# Nanobody mutations at a charged and apolar site on holo-[acyl-carrier-protein] synthase

A site that mixes exposed hydrophobic groups with charges of both signs poses a chemical problem: a binder must cover the apolar surface without leaving nearby charges short of water or hydrogen-bond partners. The target here, holo-[acyl-carrier-protein] synthase from Alicyclobacillus, presented such a site to a nanobody.

Target sequence: MILGVGTDIVETKRIRAAIERRGQAFFDKVLGPSERQTALGYGAARQIEYVAGRFAAKEALAKAIGCGLGNLAMRHVDIILVSGQGLQIRAQAPSALADLPASDRVHVSISHEKSIAFATAIWERR

Starting nanobody: DVQLVESGGGLVQPGGSLRLSCAASGFTISTKTTGWFRQAPGKEREFIGAIRKGESKAYYAVSEKGRFTISRDNSKNTLYLQMNSLRPEDTAVYYCAAATYRSYFFLDFFYEYWGQGTLVTVSS

Modelled complex:
């Protein structure tokens, strides 16, 4: 049973501007530990695209479960690409995602275009 | 020059009230998203509430619902924060901020302009 759906679209120029103003502090606020390690391996253009996608996905997840970005606690959520399985979501306390019942699953998909990142999230109960 | 200047901070007893002002210059206040943030010692800066550009309705962080009221006086080019039922945990530096965009108004890293802050201390 689908309990919620969320979408988000973010312009990459806004992410670029935030990175230019805040530097590492922006990455520390938005990305989980594994995501930060992945982003460190990218050049500037790929970092912006990567972070924009992850930001859009986390906003979409917060909308899907109705918790808001504060309770999602973005820095405690990793969205990881796993070969053969697609995007997988790992969350730790205090993220609201870490408190979901074992019967529940969340899914996310990210799409990119030059100037935007788009994400869809689904919250379901088996 | 876009500038924001907060005023009205000070010492107040628990249960008391305080009204903060944010005087804007260099832009018409209704043409930008304008809001209030605060930072307690040793804590991250947190969103209190905002009025989006072109709107008159205020949006609030869930944790602040019912105690704080944001208003705007366009004739004085000023944003206000009315704080009631103050508690010691409300002790913080309070910041006014402005952004070009309407979206993501609850995220401090999307605000382009910041005041210097005004200290509010709640203690007996």
């Amino acid at each position: 049973m689908i309990l919620g759906v969320g979408t988000d679209i973010v312009e990459t120029k806004r992410i670029r501007a935030a990175i230019e103003r805040r530097g590492q502090a922006f990455f520390d606020k938005v990305l989980g530990p594994s995501e930060r390690q992945t982003a460190l391996g990218y050049g500037a253009a790929r970092q912006i695209e990567y972070v924009a996608g992850r930001f859009a996905a986390k906003e979409a997840l917060a909308k899907a479960i109705g918790c808001g970005l504060g309770n999602l606690a973005m820095r405690h959520v990793d969205i990881i690409l796993v070969s053969g399985q697609g995007l997988q979501i790992r969350a730790q306390a205090p993220s609201a995602l870490a408190d979901l019942p074992a019967s529940d699953r969340v899914h996310v998909s990210i799409s990119h275009e030059k100037s935007i990142a788009f994400a869809t999230a689904i919250w379901e109960r088996r | 020059d876009v500038q924001l200047v907060e005023s009205g901070g000070g010492l107040v007893q628990p249960g008391g009230s305080l009204r903060l002002s944010c005087a804007a210059s260099g832009f018409t206040i209704s043409t930008k998203t304008t809001g209030w943030f605060r930072q307690a010692p040793g804590k991250e800066r947190e969103f209190i509430g905002a009025i989006r550009k072109g709107e008159s309705k205020a949006y609030y962080a869930v944790s602040e619902k019912g105690r704080f009221t944001i208003s705007r006086d366009n004739s004085k080019n000023t944003l206000y924060l009315q704080m009631n039922s103050l508690r010691p945990e409300d002790t913080a530096v309070y910041y006014c901020a402005a952004a070009t965009y309407r979206s993501y108004f609850f995220l401090d890293f999307f605000y382009e302009y910041w005041g210097q802050g005004t200290l509010v201390t709640v203690s007996s």

All structures were predicted, and each effect was computed by comparing modelled interfaces rather than measured. Numbering is sequential along each chain and follows no antibody scheme.

The starting design, the initial running best, met the target mainly through its third complementarity-determining region (CDR3). Binder Y104 lay between target D8, R14 and E59, while binder L107, F109 and F110 gathered around target F55.

## 1. T31->S and L107->Y

Carrying T31->S and L107->Y, the binder was predicted to bind worse than the running best. Binder position 31, in CDR1, made no stable contact in either form. Y107 kept the leucine's contacts with target F55 and L69 and added M74, but the pose shifted, breaking hydrogen bonds from binder S103 to target R14 and from binder Y104 to target D8. These losses may have outweighed the added packing.

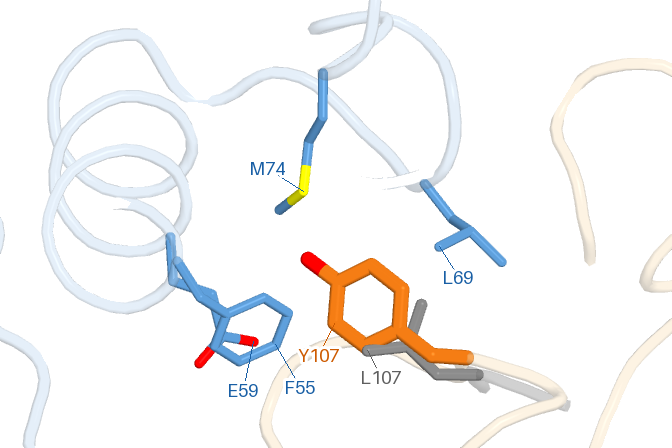
L107->Y beside target F55, L69 and M74, with the old side chain gray, the new one orange and target residues blue. The close-ups each come from a single predicted structure, whose polar contacts are dashed; the text counts only contacts that most of the models share.

## 2. Y104->M and F110->W

With Y104->M and F110->W, predicted binding suffered severely. Y104 had hydrogen-bonded to target D8 and the I9 backbone, and F110 had rested against target R14, I15, A18 and F55. The variant could not be placed reliably, so the missing hydroxyl and the bulkier ring remained only possible causes.

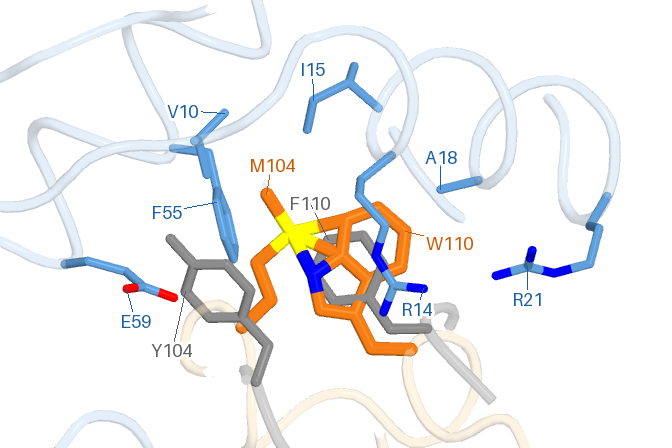
Y104->M and F110->W near target R14, I15, F55 and E59.

## 3. Y104->H

Owing to Y104->H, the modelled interaction was reinforced, and this variant became the running best. Histidine gave up the bond to the target I9 backbone but hydrogen-bonded to both target D8 and R14, still lying against F55 and E59. An imidazole can donate and accept hydrogen bonds, which plausibly suited a position between opposite charges. Elsewhere, binder Y101 gained a hydrogen bond to target E11, while binder D108 lost its salt bridge to target R22.

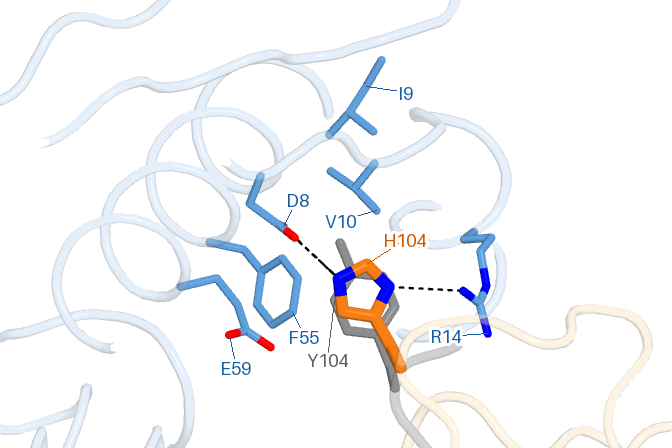
Y104->H among target D8, I9, R14 and E59.

## 4. S103->M and F110->Y

Following S103->M and F110->Y, predicted affinity decreased sharply relative to the running best. S103 had held target R14 through backbone and side-chain hydrogen bonds. Methionine lacks the serine hydroxyl, and tyrosine would bring a polar group toward target I15 and F55, but no dependable pose emerged to test either explanation.

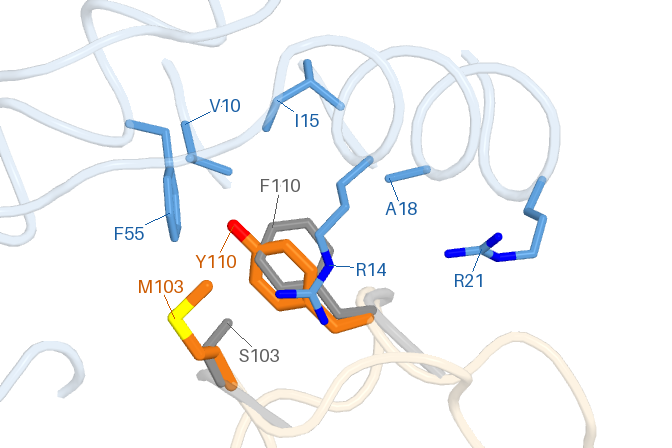
S103->M and F110->Y laid onto the earlier design's pose, near target R14, I15 and F55.

## 5. H104->D and F106->Y

Bearing H104->D and F106->Y, the binder was expected to bind less well than the running best. Y106 hydrogen-bonded to target E59, which phenylalanine had only grazed, and leaned on target L69. D104 formed a salt bridge with target R14 but lay close to the carboxylates of D8 and E59, whose repulsion probably exceeded these gains.

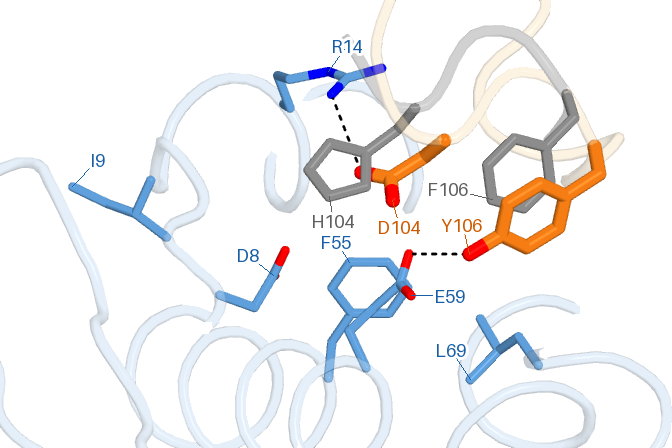
H104->D and F106->Y with target D8, R14, E59 and L69.

## 6. Y101->H and F110->W

As for Y101->H and F110->W, computed binding suffered heavily. Y101 had hydrogen-bonded to target E11 and lain against R14, which binder F110 also touched. No trustworthy pose was obtained. Both variants containing W110 thus fared badly, although neither isolated it.

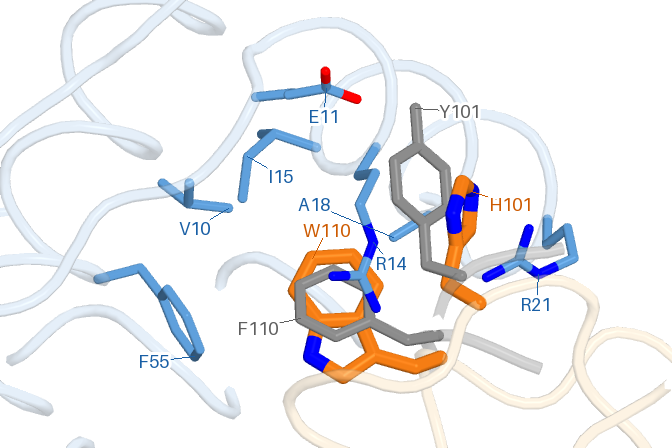
Y101->H and F110->W near target E11, R14, I15 and F55.

## 7. F106->Q and L107->V

Through F106->Q and L107->V, the predicted interaction was strengthened, and both mutations were carried forward. Q106 made no lasting contact where phenylalanine had brushed target E59, and V107 kept target F55 but released L69. Binder H104 gained packing against target V10. Replacing a little-used hydrophobic ring may have helped, but the contacts did not clearly explain the gain.

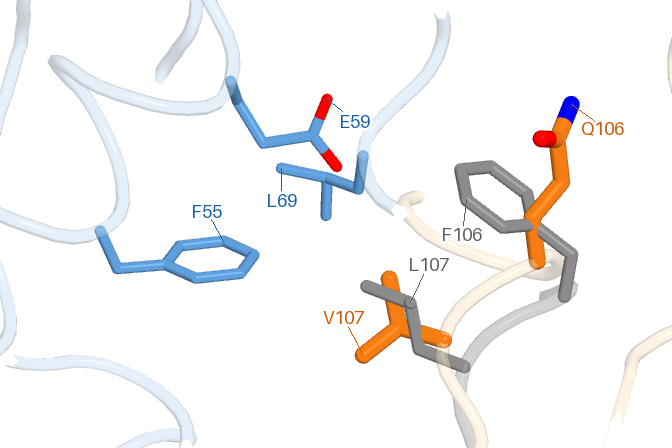
F106->Q and L107->V beside target F55, E59 and L69.

## 8. Y101->W and D108->S

After Y101->W and D108->S, modelled affinity fell far below that of the running best. W101 lay against target K13 and R14 but lacked the hydrogen bond that Y101 by then made to K13. S108 lost the aspartate's salt bridge to target K29, which paired instead with binder framework residue E44. Either lost polar contact could have contributed.

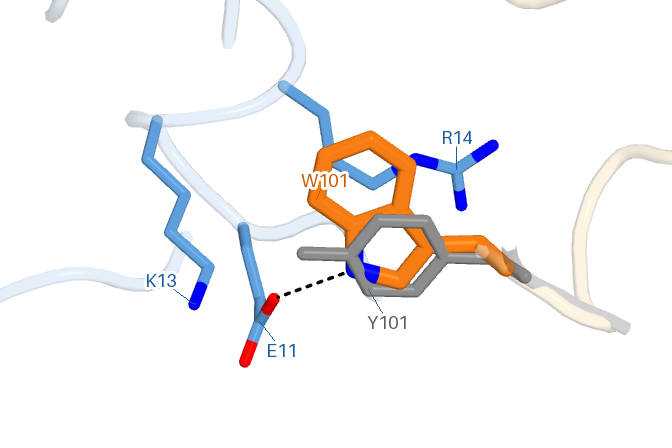
Y101->W beside target E11, K13 and R14.

## 9. Y101->L

Carrying Y101->L alone, the binder was predicted to bind more weakly than the running best. Leucine lost the hydrogen bond to target K13 and scarcely reached R14, while binder F109 lost contact with target V30, F55 and M74. The tyrosine therefore seemed to help seat the wider loop.

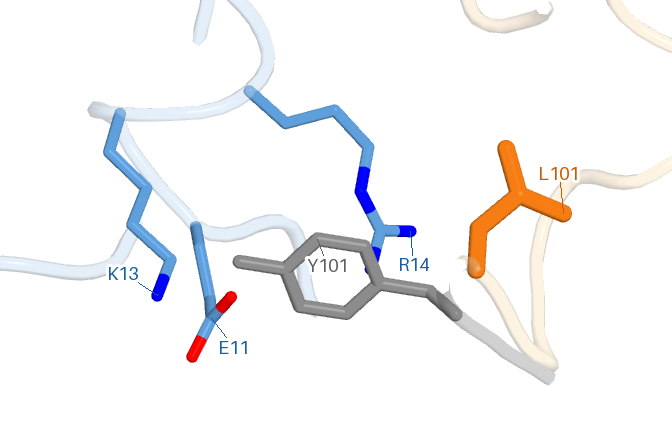
Y101->L beside target E11, K13 and R14.

## 10. A99->M and V107->Y

With A99->M and V107->Y, predicted binding improved, giving a new running best. M99 just grazed target R14, where alanine had made no stable contact. Valine had touched only target F55, whereas Y107 also covered M74 and E59 and hydrogen-bonded to the latter. Binder F105 and Q106 settled against target L69.

The contacts pointed to the tyrosine, although it was not tested alone. It had accompanied a loss in variant 1, so its value may have depended on the surrounding loop or on the partner mutation.

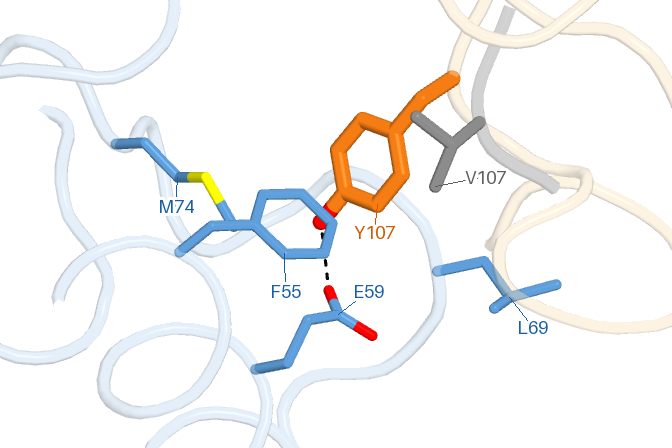
V107->Y among target F55, E59, L69 and M74.

## 11. H104->V and F109->W

Due to H104->V and F109->W, the computed interaction was badly undermined. Valine could not reproduce the histidine's hydrogen bonds to target D8 and R14. Tryptophan may have overfilled the space F109 had occupied among target A18, R22, F26, K29, V30 and F55. Without a credible pose, both explanations stayed tentative.

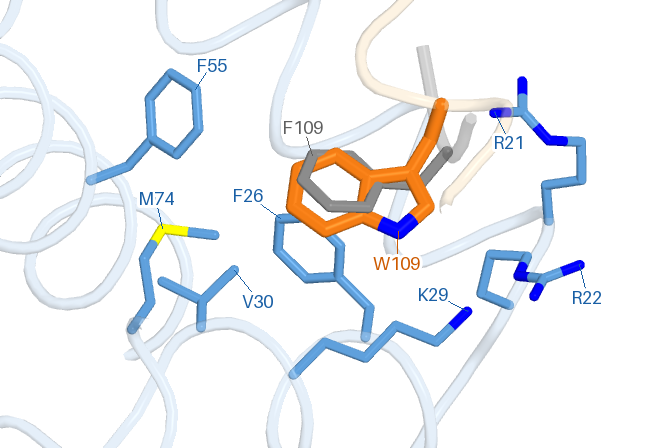
F109->W among target R22, F26, K29, V30 and F55.

## 12. F110->Y

Following F110->Y alone, predicted affinity dropped steeply against the running best. The ring still met target R14, I15, A18 and F55, and only the contact between binder F109 and target A18 disappeared, which hardly explained so large a loss. A likely cost was burying an unpaired hydroxyl, which might also have contributed in variant 4.

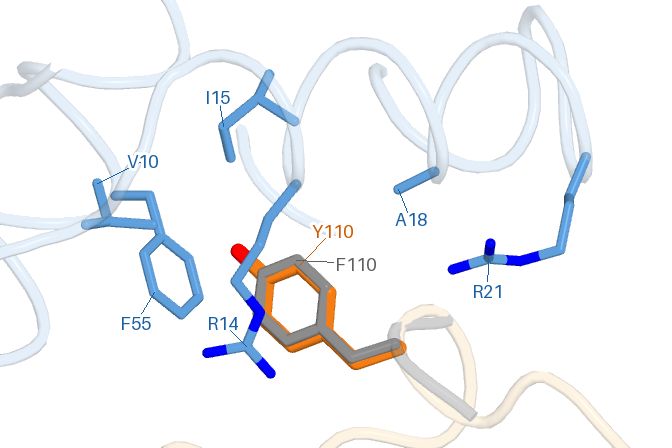
F110->Y against target R14, I15, A18 and F55.

## 13. D108->P and F110->N

Bearing D108->P and F110->N, the binder was expected to bind far worse than the running best. D108 had formed salt bridges with target R22 and K29, and F110 had covered the patch around target I15. The complex could not be modelled with confidence, but lost charge, a constrained backbone and lost aromatic packing were all plausible causes.

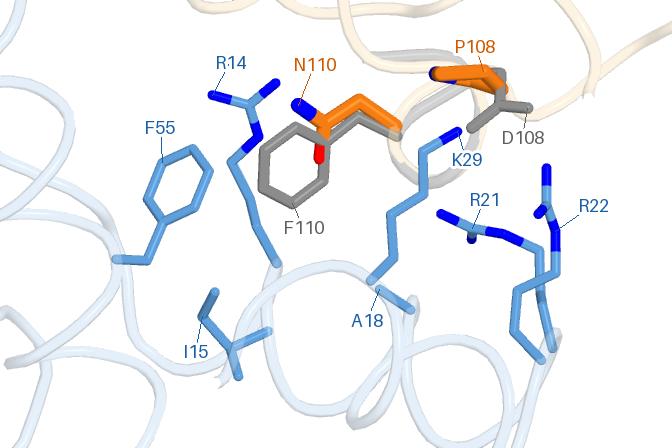
D108->P and F110->N laid onto the earlier design's pose, near target I15, R22, K29 and F55.

## 14. S103->D and Y107->D

In the case of S103->D and Y107->D, modelled binding suffered. D103 kept only the backbone hydrogen bond to target R14, forming no salt bridge despite its charge. D107 still touched target F55 but lost M74 and replaced a hydrogen bond to E59 with a probably repulsive approach. Binder F105 and Q106 also left target L69.

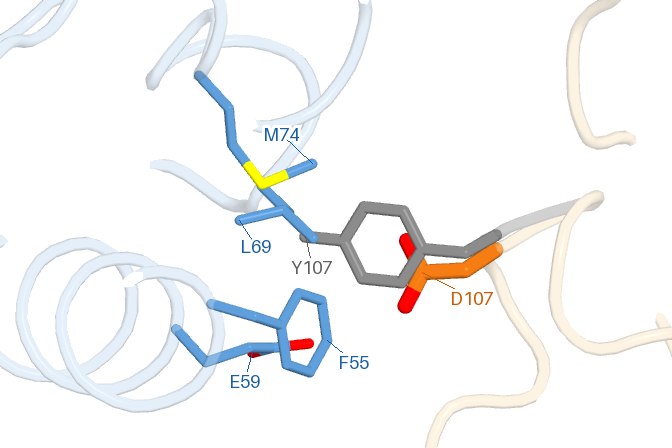
Y107->D among target F55, E59, L69 and M74.

## 15. H104->E

Owing to H104->E, the predicted interaction was weakened. Glutamate lay against target R14, F55 and E59 but lost the histidine's hydrogen bonds and brought negative charge near target D8 and E59. This single mutation supported the inference from variant 5 that acids suited this position poorly.

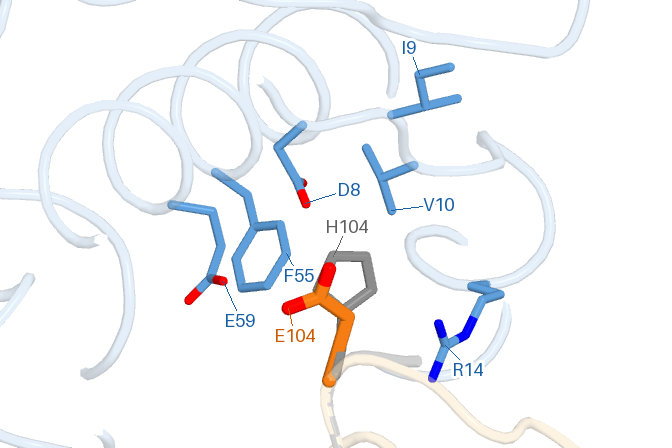
H104->E among target D8, R14, F55 and E59.

## The resulting design and the target's preferences

Variant 10 was the overall best and was predicted to bind far better than the start, from which it differed by A99->M, Y104->H, F106->Q and L107->Y.

Final nanobody: DVQLVESGGGLVQPGGSLRLSCAASGFTISTKTTGWFRQAPGKEREFIGAIRKGESKAYYAVSEKGRFTISRDNSKNTLYLQMNSLRPEDTAVYYCAAMTYRSHFQYDFFYEYWGQGTLVTVSS

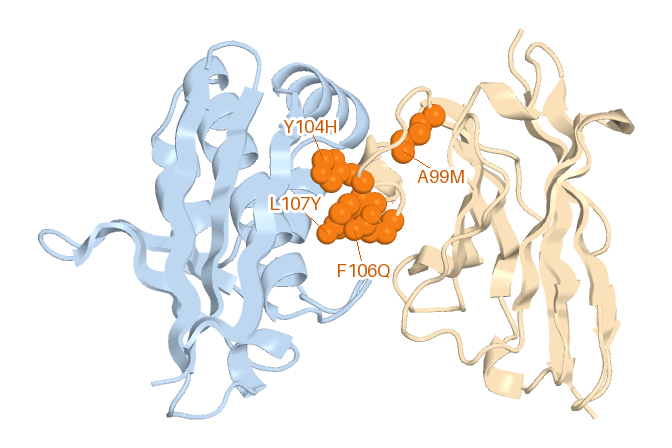
The final complex, with the target pale blue, the binder pale orange and side chains differing from the start as orange spheres.

The predictions favored a CDR3 that surrounded target F55 with aromatic rings and offered polar partners to the neighboring charges. Binder F109 and F110 supplied the apolar core, with the clearest evidence at 110, where even an added hydroxyl was costly. Histidine was preferred at binder 104, between target D8 and R14, and tyrosine at binder 101. Tyrosine at 107 fitted the final loop, while 106 did not need a ring. Binder S103 and D108 complemented target R14, R22 and K29, though neither was mutated alone.

The predictions disfavored acidic side chains near target D8 and E59 and leucine in place of binder Y101. Every variant that enlarged F109 or F110, or made F110 more polar, was also predicted to bind far worse.